Q: What surface of the target does this binder cover? The target is a phosphoesterase from Halobacteria, or possibly one domain of it, and the design is an 82-residue minibinder.

Target sequence: MELAIISDTHVPGRASGLPDWVRERVEAADYVVHAGDFETPSVVDQVRSLAGGSFTGVRGNIDGTDIDLPEVATVECDGVEFVVTHGTGDRIGYEDRVAAAVKEHGRPDAVGIAGHTHEAMDEVHDGVRLLNPGSATGADPATETTMMTATIADGDIDVTLHREDGW

Starting binder: HLRNLNPEERRELDRDIRNFEELARNFVRDQTRYLRGYRRARESGRASEEELEAYRRWIEAEYWDGVEALRYSMREILAVIR

A model of the two together, with the target as the first chain:
Amino acid sequence: MELAIISDTHVPGRASGLPDWVRERVEAADYVVHAGDFETPSVVDQVRSLAGGSFTGVRGNIDGTDIDLPEVATVECDGVEFVVTHGTGDRIGYEDRVAAAVKEHGRPDAVGIAGHTHEAMDEVHDGVRLLNPGSATGADPATETTMMTATIADGDIDVTLHREDGW
Amino acid sequence: HLRNLNPEERRELDRDIRNFEELARNFVRDQTRYLRGYRRARESGRASEEELEAYRRWIEAEYWDGVEALRYSMREILAVIR
Repeated sequence: MELAIISDTHVPGRASGLPDWVRERVEAADYVVHAGDFETPSVVDQVRSLAGGSFTGVRGNIDGTDIDLPEVATVECDGVEFVVTHGTGDRIGYEDRVAAAVKEHGRPDAVGIAGHTHEAMDEVHDGVRLLNPGSATGADPATETTMMTATIADGDIDVTLHREDGW
Repeated sequence: HLRNLNPEERRELDRDIRNFEELARNFVRDQTRYLRGYRRARESGRASEEELEAYRRWIEAEYWDGVEALRYSMREILAVIR
């Protein structure tokens, strides 16, 4: 199973749309997670459509009440549980805050997916693996467009960070 | 020409106003919290100048994101009442 992980798209405020290479990876994936900061409901609809409806999204700090998504979600892919939360709040304490949310909402071995900082991360904090795909549109303070994919099979997960193609 | 809002338009306007209020309240709360956090980090003497600069940049990015969200929300309101 292949999971596409994106976040912090900020359309239209910071970018006119998703880069073509991001769109292609989202379309090719079996399931899509967006960790928040869509900015508009139309971007939620766009991502859901690209994913063929195989989609979990959460609200970020700039997502208003017109974006009908939860603040925390869980998804299970081939024996791996993910807890998805944007990580809204101060930059100080971000990793601890996300790790705590994973422990509260997931199994002991759940993996966290977050956004908010616009910085790609794959690290262990307080015994919890935390993934942040960075900004799929390169929204400040990001200096490049990034996303992640995860290949999941029988409880094993292999995460790849993607940057703009070298072509 | 101006015309009266129909019941659906009135409900839409009410939802848009509540959305704007929520965004504005969160913006003021969060930006104020971040600025106070920056002051504490600077006064502690424990943060490097590089760390303080990164924090300032992050606070500014959060500020502009909030401003844009409020601008978009107001644009939606104005579209209903035109």

A: It covers a patch made mostly of loops. The binder's first helix lies against target G64, T65, G89 and D90, while its second runs from target I92 past H116, N61 and R14 to T40. All the structures and binding effects discussed here are computed, not measured.

Q: Binder E62, in the second helix, hydrogen-bonds to target N61. Is E62Q predicted to be a gain-of-affinity change?

A: No, predicted affinity is about the same, and the starting design remains the running best. Glutamine keeps the hydrogen bond to target N61, which suggests that this contact does not need a negative charge.

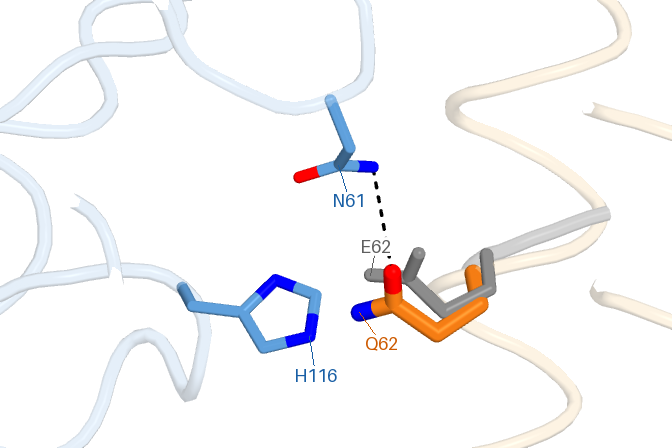
Binder change E62Q beside target N61 and H116, with the old side chain gray, the new one orange and target residues blue. Throughout, dashed lines are the polar contacts of just the one model drawn; the text counts only contacts that most of the models share.

Q: Binder A61, next along that helix, hydrogen-bonds through its backbone to target R14. Is modelled binding enhanced by A61S?

A: No, it is diminished. The variant cannot be placed reliably on the target, so no contacts explain the loss. Serine is less favorable in a helix than alanine and slightly larger, and either could matter.

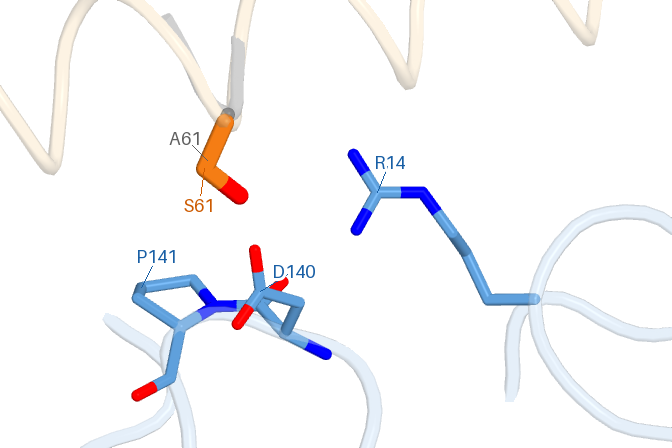
Binder change A61S with target R14, D140 and P141.

Q: Binder E68, also in the second helix, rests against target G13, close to the like charge of target E39. Would E68R be expected to bind less well than the running best?

A: Yes, less well in the prediction, and its position on the target is uncertain. A positive charge might seem a good partner for target E39, but arginine may be too long and bulky for the space beside target G13.

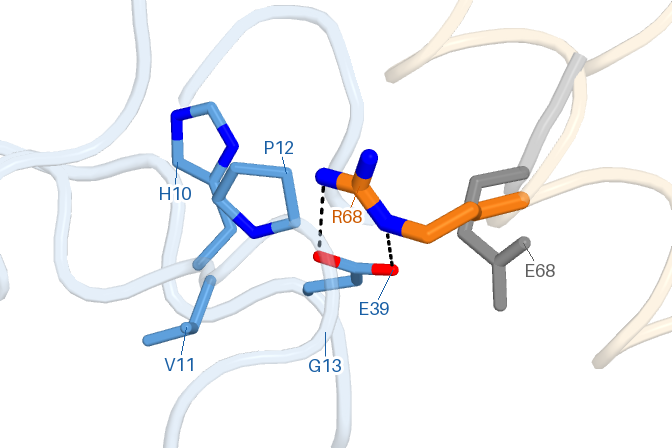
Binder change E68R with target H10, V11, P12, G13 and E39.

Q: Binder W58, in the second helix, lies against target D90, R91 and H116. My colleague thinks W58Q binds more poorly than the running best. What is your opinion?

A: The prediction agrees with your colleague. No dependable bound arrangement emerges, but a reasonable inference is that glutamine cannot replace the broad, flat ring that tryptophan sets against those residues.

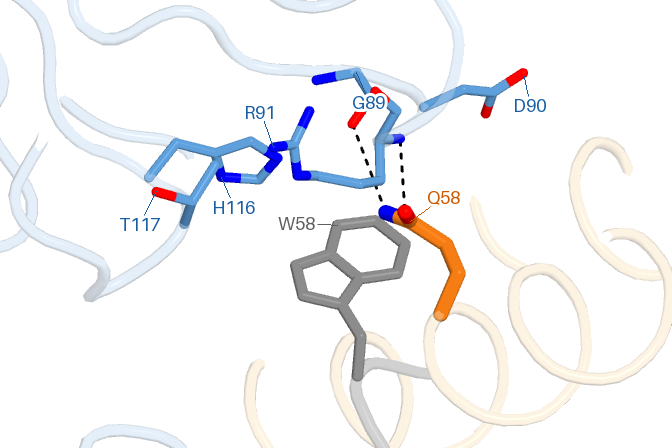
Binder change W58Q with target G89, D90, R91, H116 and T117.

Q: Back at binder E62, with its hydrogen bond to target N61, does E62R bring a gain in affinity?

A: No, it greatly reduces predicted affinity. How this variant would sit is unclear. Arginine is longer and cannot accept a hydrogen bond as glutamate and glutamine can, so it probably makes a poor partner for target N61.

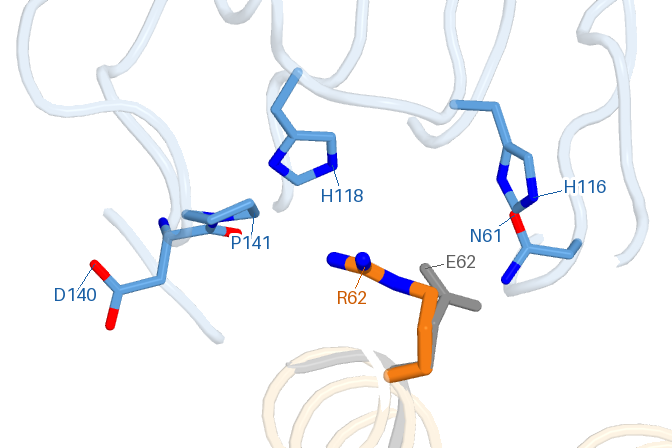
Binder change E62R laid onto the earlier design's pose, with target N61, H116, H118, D140 and P141.

Q: Binder Y55, in the second helix, hydrogen-bonds to target D90 and presses against both it and target I92. Does Y55H enhance binding?

A: No, computed binding is diminished, and there is no trustworthy picture of the new contacts. Histidine's shorter, more polar side chain may be unable to reach target D90 while also covering the hydrophobic target I92.

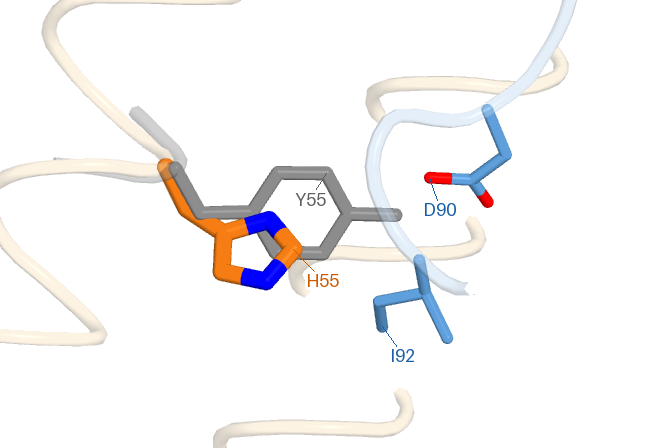
Binder change Y55H with target D90 and I92.

Q: E62G removes the binder side chain that bonds to target N61. Would this variant bind less well than the running best?

A: Yes, it is predicted to bind far less well, with no well-defined placement. Glycine has nothing to offer target N61 in place of that side chain, and its flexibility may also loosen the helix.

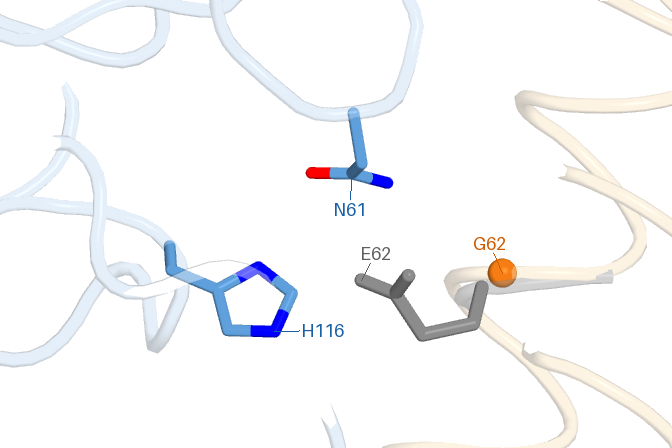
Binder change E62G laid onto the earlier design's pose, with target N61 and H116.

Q: W58N puts asparagine where the binder's tryptophan meets target D90, R91 and H116. Is it true, as my colleague thinks, that it binds more poorly than the running best?

A: Yes, modelled binding is much poorer. The bound geometry is uncertain, but asparagine is shorter than glutamine and fares worse, consistent with this position needing a large contact surface.

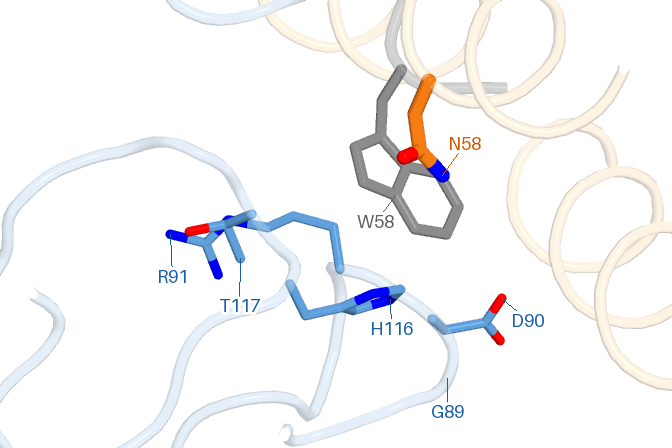
Binder change W58N with target G89, D90, R91, H116 and T117.

Q: Binder E22, in the first helix, only grazes target T65. Is E22F a gain-of-affinity change?

A: Yes, predicted affinity improves, and this variant becomes the running best. The phenylalanine lies against target G64 and T65. Glycine leaves the backbone of that loop accessible, which probably suits a flat ring better than a charged group that prefers water.

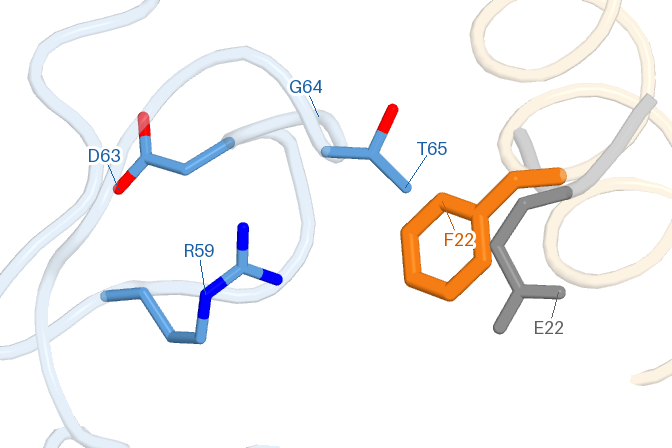
Binder change E22F with target R59, D63, G64 and T65.

Q: Binder A47 sits in the loop between the helices and makes no lasting contact with the target. Is binding enhanced by adding A47M?

A: Yes, it is predicted to be enhanced, making E22F+A47M the running best. Methionine reaches target I92, which binder Y55 also touches. Its longer nonpolar side chain likely covers hydrophobic surface beyond alanine's reach.

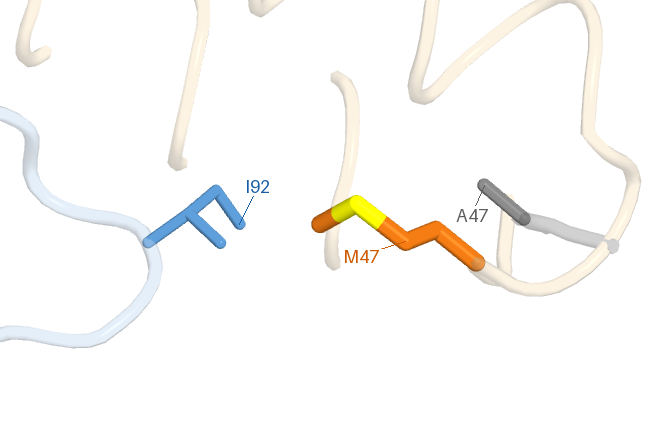
Binder change A47M with target I92.

Q: Binder E68 still touches target G13 near the negative target E39. Would adding E68N give a variant that binds less well than the running best?

A: No, it is expected to bind better, and E22F+A47M+E68N becomes the running best. Asparagine stays against target G13 and adds a hydrogen bond to its backbone. Relief of charge repulsion may help, but arginine also removes the negative charge and fares worse, so the fit of the short amide probably matters.

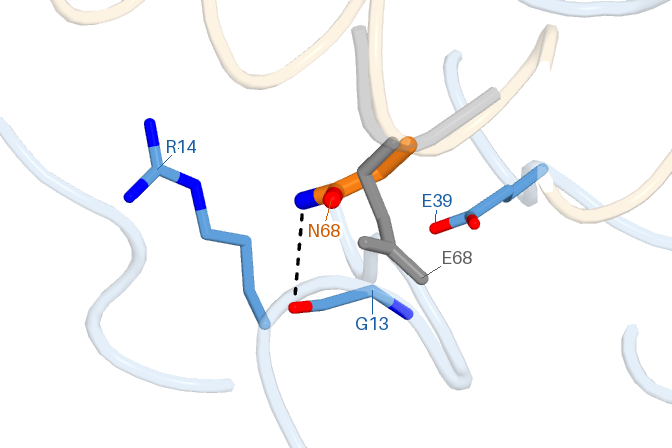
Binder change E68N with target G13, R14 and E39.

Q: In the running best, binder D65 in the second helix touches target H10 and forms a salt bridge with target R14. My colleague expects D65G to bind more poorly. Do you agree?

A: Yes, the computed loss is large. Glycine hardly reaches target R14, and a new contact between binder A61 and target P141 does not compensate. Losing the salt bridge is the likely cause, perhaps along with a more flexible helix.

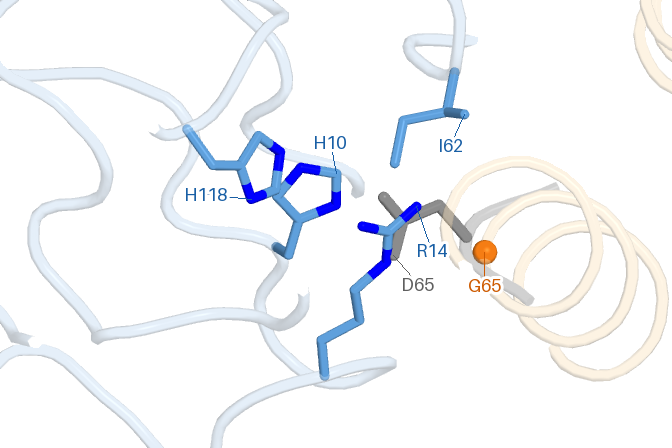
Binder change D65G with target H10, R14, I62 and H118.

Q: Binder E62 still hydrogen-bonds to target N61. Does E62Q raise affinity when made on top of E22F+A47M+E68N?

A: No, predicted affinity is essentially unchanged, so glutamate stays. The bond to target N61 again survives. In both backgrounds, length and hydrogen bonding appear to count for more than charge.

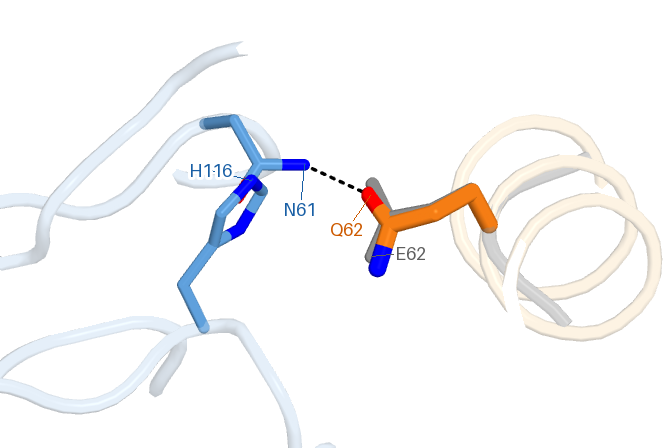
Binder change E62Q with target N61 and H116.

Q: Binder Y72, farther along the second helix, rests on target T40 and P41. Is binding enhanced in the Y72V variant?

A: No, modelled binding is diminished. Valine touches target P12 instead of those residues. It is probably too short to cover the surface under the tyrosine ring, and its branched shape is less suited to a helix.

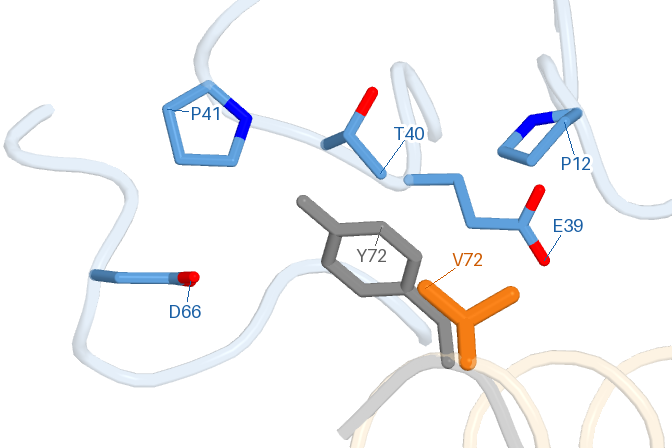
Binder change Y72V with target P12, E39, T40, P41 and D66.

Q: Binder A61 now touches target D140 as well as making its backbone bond to target R14. Would A61Y bind less well than the running best?

A: Yes, far less well by prediction. Tyrosine keeps those contacts and adds target P141, but binder D65 loses touch with target H10, and binder N68 loses its hydrogen bond to target G13. The bulky ring seems to shift the helix, gaining contact locally at its neighbors' expense.

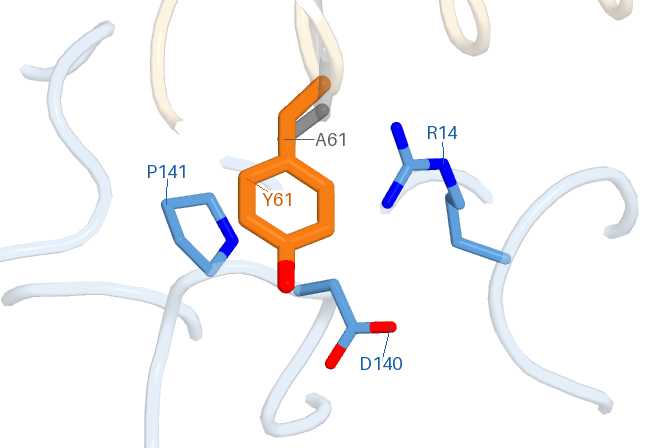
Binder change A61Y with target R14, D140 and P141.

Q: D65L replaces the binder aspartate that touches target H10 and pairs with target R14. My colleague thinks it binds more poorly than the running best. Is that so?

A: Yes, predicted binding is much weaker. Leucine still touches target H10, but the salt bridge is gone. So are the hydrogen bonds from binder A61 to target R14 and binder N68 to target G13, and the contact of binder N19 with target G64. Binder A61 and Y72 newly touch target P141 and P12, respectively, without making up the difference. Since glycine and leucine both fare badly, the charge pair is probably what this position needs.

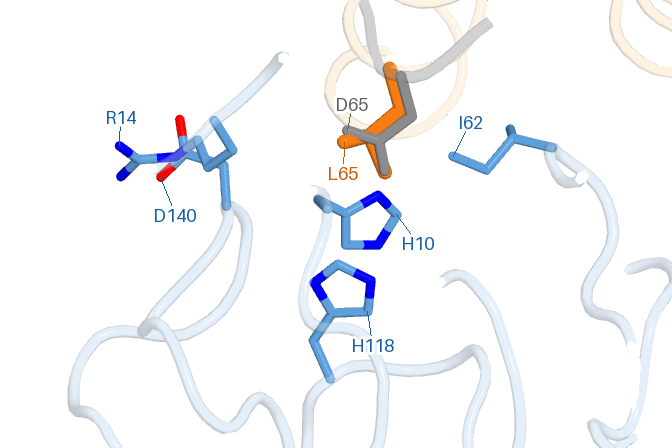
Binder change D65L with target H10, R14, I62, H118 and D140.

Q: Which design comes out best overall?

A: E22F+A47M+E68N, which is predicted to bind far better than the starting design and has a confidently modelled interface.

Its sequence is: HLRNLNPEERRELDRDIRNFEFLARNFVRDQTRYLRGYRRARESGRMSEEELEAYRRWIEAEYWDGVNALRYSMREILAVIR

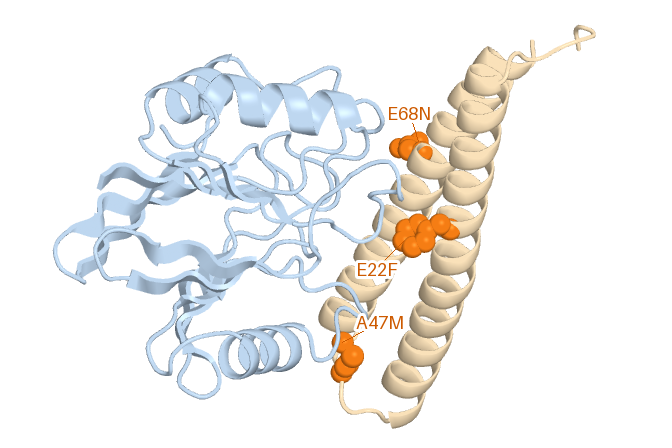
The whole final complex, with the target pale blue, the binder pale orange and the side chains of E22F+A47M+E68N as orange spheres.

Q: What does this target want from a binder?

A: The predictions favor a well-matched polar center with larger packing side chains around it. In the center, that means aspartate at binder position 65 to pair with target R14, glutamate or glutamine at 62 to bond with target N61, and a short, neutral asparagine at 68 for the backbone of target G13. Binder position 61 does best as alanine among the residues tried.

Around that center, they favor binder W58 against target D90, R91 and H116, binder Y55 against target D90 and I92, and binder Y72 on target T40 and P41. Binder F22 extends the covered surface over target G64 and T65, and binder M47 adds nonpolar contact with target I92. Binder N19, L23 and Y34 also meet the target, though no variant tests them.

The predictions argue against shrinking the aromatic side chains at binder positions 55, 58 and 72, placing arginine at 62 or 68, and using serine at 61. They most strongly disfavor asparagine at 58, a bulky ring at 61, glycine or arginine at 62, and giving up the salt bridge at 65.